Client: The target is Universal stress protein: MVLKYSQIIVAVDGSKESRWAFQKAVGIAERNNASLNLVNIIDTRSYAAVEAYDRSIAERAQKFAEELLTEYKQEAEEAGLQNVNIIVEYGSPKTMISRDLSKKISADLIICGATGLNKVERFLIGSVSENIVRSANCDVLVVRTPEDKE

The starting minibinder is: QTLEVSLTNPESGKVLRRARIDLEYPSEDQVLLQISAILEDGRRISMIFPLPAEEAESRIDEYIERFREVL

Co-folded model of the target and the binder:
């Protein structure tokens, strides 16, 4: 089998869609002998006003993100992957994954779930995933939940 | 611009999956080539390939094979 991808980013936020994106990413990483980078972006807009009064909120968000990604990392390692990294960053999810992080680690594949339900004629996907698709300079795989299983 | 193709088993020639190909041009020199399909479990997957616009039609078969690898 010809190896195609070496550095894979998968966006994980705890949603059902990101869980399916993760499962697909593990299979692809195994087949490609690729590094899998589990990424969570803590959206700074969500915490700015509250953090002015209670800075521990950002610390708790970081801890929960790290615990979530650690569980996924352990699952990926049990499936046989040897190079799995977790990355928690603060910023704008819309741009951080596709521009900043993908350049920093030289990612050649980004895998994400479809955020929000775009059931009418649109192939994409909530505002975060749409920004990733339109601004990425590498291949992007989007995974959407089964529509008839709700 | 939308096309449909049949993904086939190379050994048997049987159609495994029908895929949809869409081209979007965000600029004069770039295209986003999207290939999508519905998996047996109902999940929809879409692979988006950014490439030079002048290469889009001549390299479609290459990208179909890349898409087959993520099925």
């Amino acid at each position: 089998m010809v190896l195609k991808y070496s550095q894979i980013i998968v966006a994980v936020d705890g949603s059902k869609e990101s869980r399916w994106a993760f499962q697909k990413a593990v299979g692809i990483a195994e087949r490609n002998n690729a590094s899998l980078n589990l990424v969570n972006i803590i959206d700074t807009r969500s915490y700015a006003a509250v953090e002015a009064y209670d800075r521990s909120i950002a610390e708790r968000a970081q801890k929960f993100a790290e615990e979530l990604l650690t569980e996924y990392k352990q699952e990926a390692e049990e499936a046989g992957l040897q190079n799995v990294n977790i990355i928690v960053e603060y910023g704008s999810p819309k741009t951080m994954i596709s521009r900043d992080l993908s350049k920093k680690i030289s990612a050649d594949l980004i895998i994400c779930g479809a955020t929000g339900l775009n059931k009418v004629e649109r192939f994409l996907i909530g505002s975060v995933s749409e920004n990733i698709v339109r601004s990425a300079n590498c291949d992007v795989l989007v995974v959407r939940t089964p529509e008839d299983k709700e | 611009q939308t096309l449909e193709v049949s993904l086939t088993n190379p050994e048997s020639g049987k159609v495994l999956r029908r895929a949809r190909i869409d081209l979007e041009y965000p600029s004069e020199d770039q295209v986003l080539l999207q290939i999508s399909a519905i998996l047996e479990d109902g999940r929809r997957i879409s692979m988006i390939f950014p490439l030079p616009a002048e290469e889009a039609e001549s390299r479609i078969d290459e990208y179909i094979e890349r898409f087959r690898e993520v099925l």

Consultant: Every structure, gain, loss and tie discussed here is a computational estimate, not a measurement.

Client: Binder R43 rests against target W20, and I45 against target V143. Are R43->S and I45->L likely to reinforce the interaction?

Consultant: Yes, it is predicted to be reinforced, making this variant the incumbent. Both contacts persist, and L45 also reaches target K24. Leucine may fit better, though neither mutation is isolated.

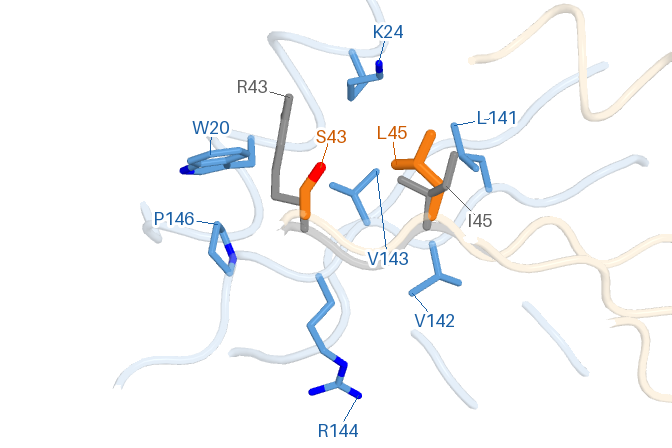
R43->S and I45->L near target W20, K24 and V143, with old side chains gray, new ones orange and target residues blue. Here and below, any dashes link polar atoms that lie close in one sampled model; the text follows the consensus of the predictions, so the two can differ.

Client: Evaluate G42->Y, L45->Q and F49->Y. The old residues respectively graze target P146, meet K24 and V143, and lie against D139.

Consultant: The variant probably falls far below the incumbent. No reliable pose emerges, but polar glutamine may spoil a hydrophobic contact.

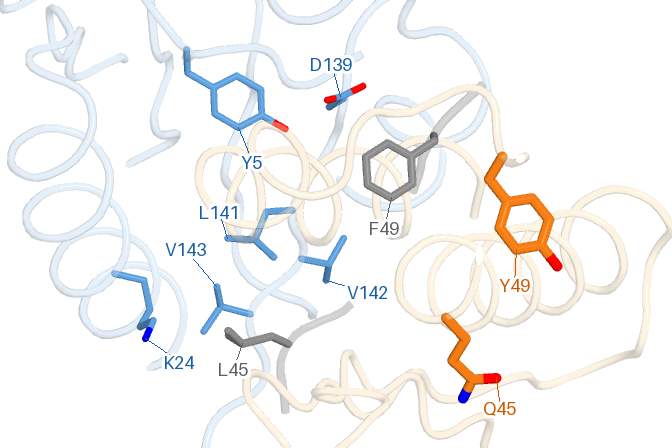
L45->Q and F49->Y overlaid on the earlier pose, near target K24, D139 and V143.

Client: Binder R44 and S46 pair backbones with target R144 and V142, while M47 touches target L109, V140 and L141. True or false: R44->Q, S46->I and M47->L would favor binding.

Consultant: True, by prediction, and all three carry forward. The pairing holds, and L47 keeps target L141. Q44 replaces a like-charge encounter with target R144 with a hydrogen bond, plausibly contributing to the gain.

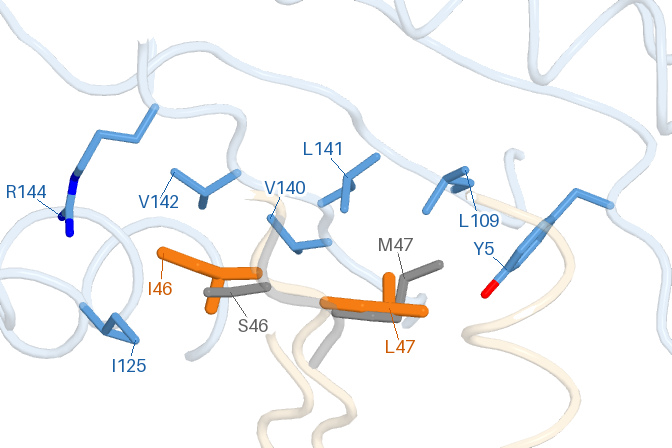
M47->L and S46->I near target L109, L141 and V142.

Client: Are Q30->R, Y63->R and R66->L likely to strengthen binding? Of these, only R66 has a steady contact, a salt bridge to target D139.

Consultant: No, predicted binding is about the same, so the incumbent stays. L66 lies against target L3 and Y5, perhaps offsetting the lost bridge.

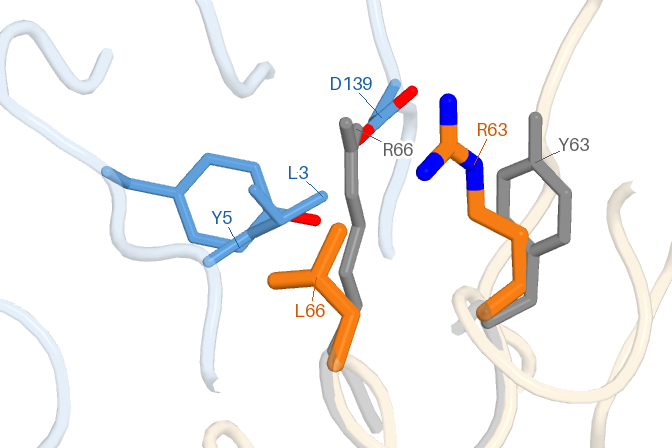
R66->L and Y63->R near target L3, Y5 and D139.

Client: Evaluate L32->E and L47->E, whose leucines contact target V133 and L141.

Consultant: This probably underperforms the incumbent badly, and it has no dependable pose. Burying carboxylates against hydrophobic residues is likely costly.

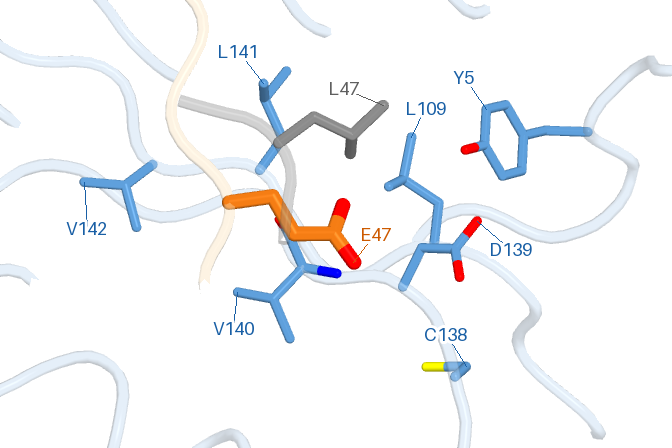
L47->E overlaid on the earlier pose, near target L109, D139 and L141.

Client: Binder L32 touches target V133, L39 brushes target K24, and L71's backbone hydrogen-bonds to target R31. True or false: L32->V, L39->Y and L71->D would favor binding.

Consultant: False; they are predicted to disfavor it. V32 touches target V128 and V133, Y39 has no steady partner, and D71's backbone bonds to target K24. Binder D41 loses target W20 and K24, which may explain the decline.

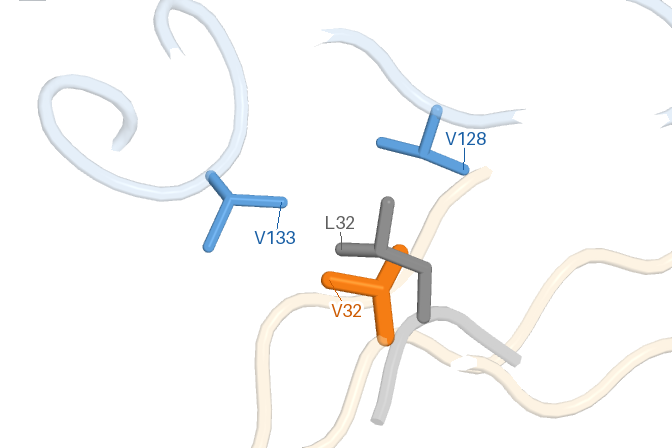
L32->V near target V128 and V133.

Client: Are Q34->R, I48->T and R66->L likely to reinforce the interaction? Q34 has no steady partner, I48 touches target V133 and pairs with target V140, and R66 bridges to target D139.

Consultant: No, it is predicted to be undermined. T48 keeps those contacts, L66 meets target Y5, and R34 approaches target R134. Repulsion there, or threonine's polarity, could be responsible.

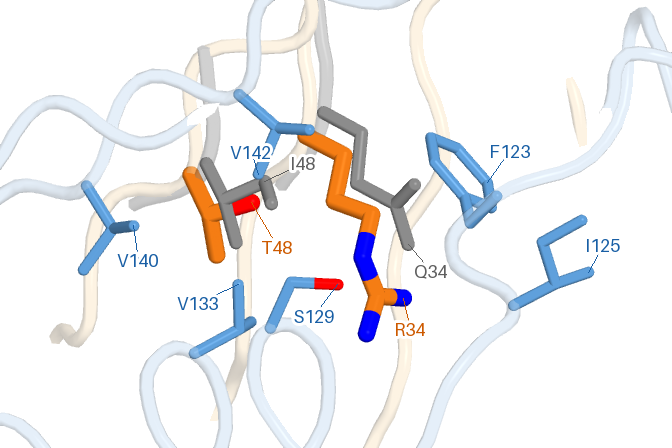
I48->T and Q34->R near target F123, V133 and V140.

Client: Evaluate R66->E and L71->E, at the salt bridge to target D139 and the backbone bond to target R31.

Consultant: The variant probably trails the incumbent by a wide margin. The pose shifts: E66 meets target M1, E71 has no steady contact, and binder V70 loses target I28 and L141. Target D139 may repel the new acid at 66.

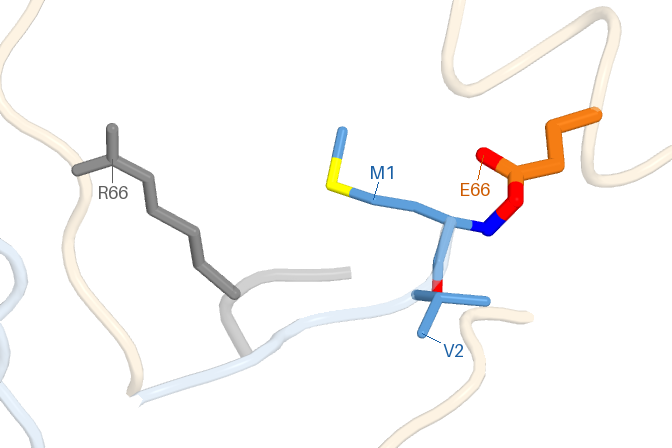
R66->E near target M1 and V2, with the old binder overlaid on the new pose.

Client: Binder L45 contacts target K24 and V143, I48 contacts target V133 and V140, and E69 skims the target around K4 and N32. True or false: L45->W, I48->R and E69->L would favor binding.

Consultant: False; predicted binding drops sharply. Yet W45 adds target I28 and L141, R48 keeps its partners, and L69 lies against target V2, L3 and Y5. The contacts don't explain this; crowding or buried charge might.

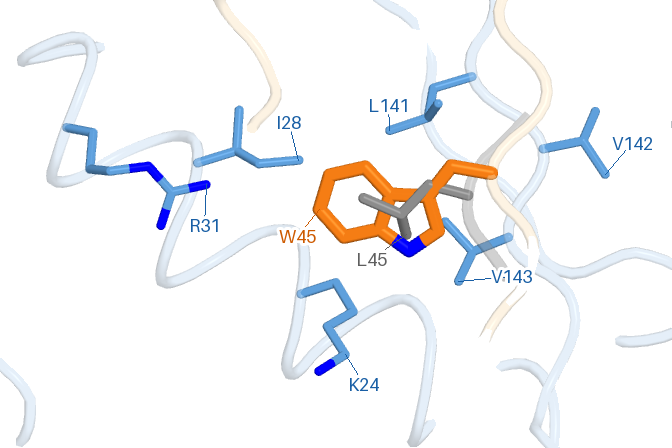
L45->W near target K24, I28, L141 and V143.

Client: Are L32->E, D41->H and I46->L likely to strengthen binding? L32 touches target V133, D41 touches target W20 and bridges to target K24, and I46 pairs with target V142.

Consultant: No, it is predicted to weaken greatly, with no trustworthy pose. L32->E appears in both this and an earlier collapse, making it a suspect, though it is never tested alone.

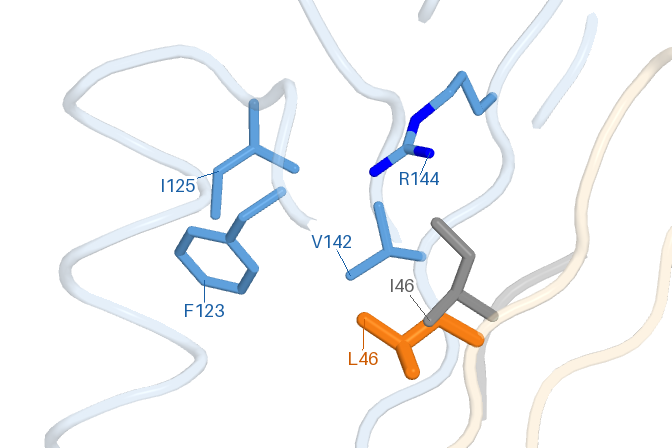
I46->L near target F123, I125, V142 and R144.

Client: Evaluate R20->A and I46->F. Binder R20 leans on target F123, and I46 pairs with target V142.

Consultant: This probably matches the incumbent, which stays. A20 loses its contact, while F46 keeps the pairing and adds packing against target V142, possibly an even trade.

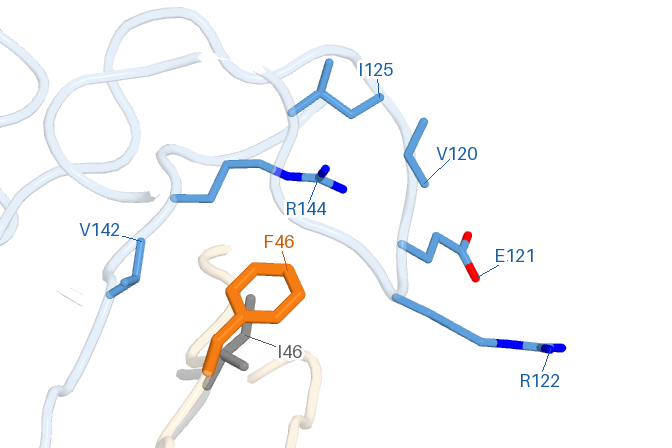
I46->F near target I125, V142 and R144.

Client: True or false: R20->W and D41->E would favor binding. The old residues meet target F123, and target W20 and K24, respectively.

Consultant: False; predicted binding is essentially unaffected, and neither is kept. The new tryptophan has no steady partner, and E41 retains target W20 without the salt bridge. Both lost contacts therefore seem dispensable.

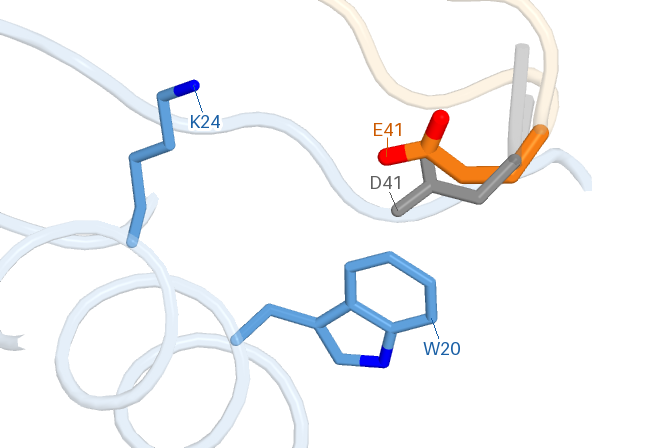
D41->E near target W20 and K24.

Client: Are R20->L, P50->F and V70->G likely to reinforce the interaction? R20 touches target F123, P50 skims the target around C138, and V70 nestles against target Y5, I28 and L141.

Consultant: No, it is expected to be undermined. L20 grazes target R122 and F50 meets target V133 and R134, but G70 offers only a backbone bond to target N32. Losing valine's packing may outweigh the additions.

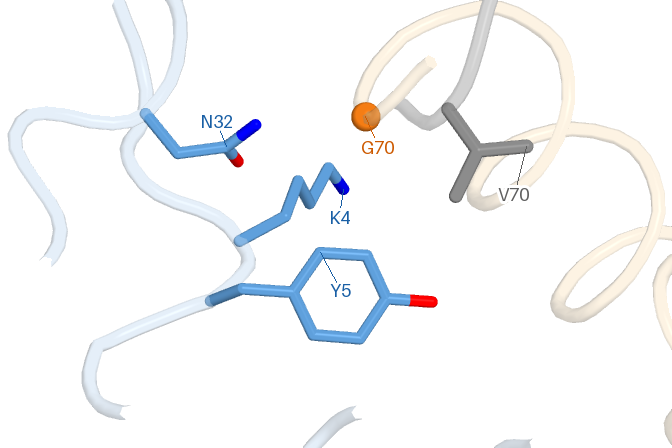
V70->G near target K4, Y5 and N32, with the old binder overlaid on the new pose.

Client: Evaluate P26->I, D41->G and I48->L. P26 grazes target R134, D41 meets target W20 and K24, and I48 meets target V133 and V140.

Consultant: This probably underperforms the incumbent. I26 and G41 make only glancing contacts, while L48 keeps its backbone pairing but leaves target V133 for I125 and V140. Either that shift or losing the aspartate's contacts could matter.

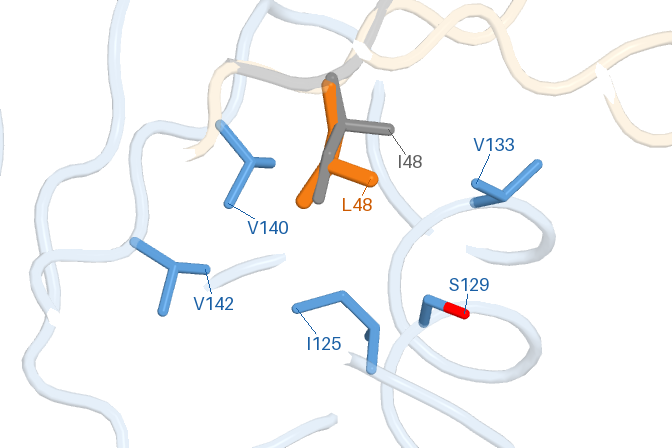
I48->L near target I125, V133 and V140.

Client: Binder E28 and Y63 lack steady partners, and E69 brushes target L3, K4, I28, R31 and N32. True or false: E28->R, Y63->R and E69->R would favor binding.

Consultant: True, as modelled, and this becomes the incumbent. R28 and R63 have no steady contacts. R69 rests against target K4 despite their like charges, and its backbone bonds to target N32. Binder E62 and E65 gain target L3, so the helix may sit better, but no single mutation can be credited.

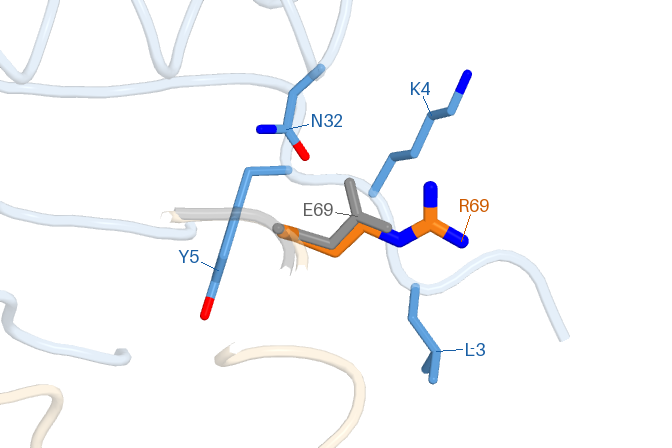
E69->R near target L3, K4, Y5 and N32.

Client: Are V5->F, S27->P and V70->M likely to strengthen binding? Only V70 has steady contacts, with target Y5, I28, L141 and, through its backbone, R31.

Consultant: No, it is predicted to weaken greatly. F5 and P27 make no steady contact, and M70 adds target L109, while binder R69 loses its bond to target N32. Methionine may crowd its pocket, or the other mutations may strain the fold.

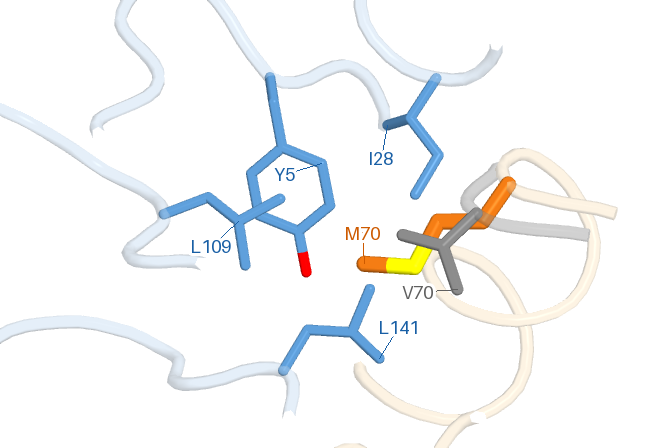
V70->M near target Y5, I28, L109 and L141.

Client: Which design is best overall?

Consultant: The one carrying R43->S, I45->L, R44->Q, S46->I, M47->L, E28->R, Y63->R and E69->R, predicted to be far better than the start: QTLEVSLTNPESGKVLRRARIDLEYPSRDQVLLQISAILEDGSQLILIFPLPAEEAESRIDERIERFRRVL

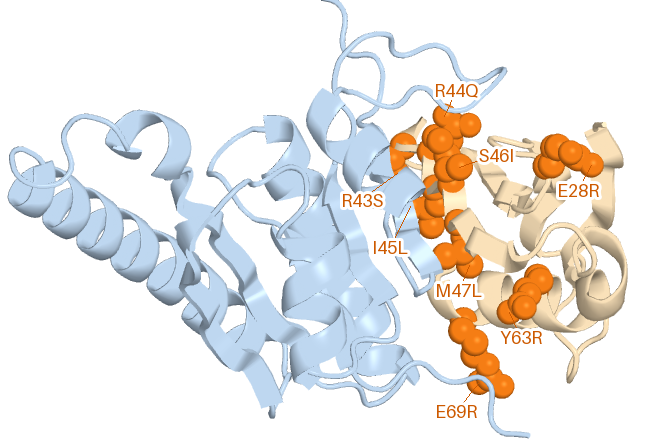
The final complex, with the target pale blue, the binder pale orange and changed side chains as orange spheres.

Client: What does this target want from a binder?

Consultant: The predictions favor a strand whose positions 44, 46 and 48 pair backbones with target R144, V142 and V140. They favor neutral, polar glutamine at 44, leucines at 45 and 47, and isoleucines at 46 and 48, with phenylalanine apparently tolerated at 46. Around that strand, they favor leucine at 32 against target V133 and valine at 70 against target Y5, I28 and L141. Position 66 seems to accept arginine or leucine, and position 20 looks permissive.

Variants with charges at 32, 47 or 48, acids at 66 and 71, glutamine or tryptophan at 45, or glycine or methionine at 70 all fare worse in the predictions. Because the mutations come in groups, each of these preferences is an inference.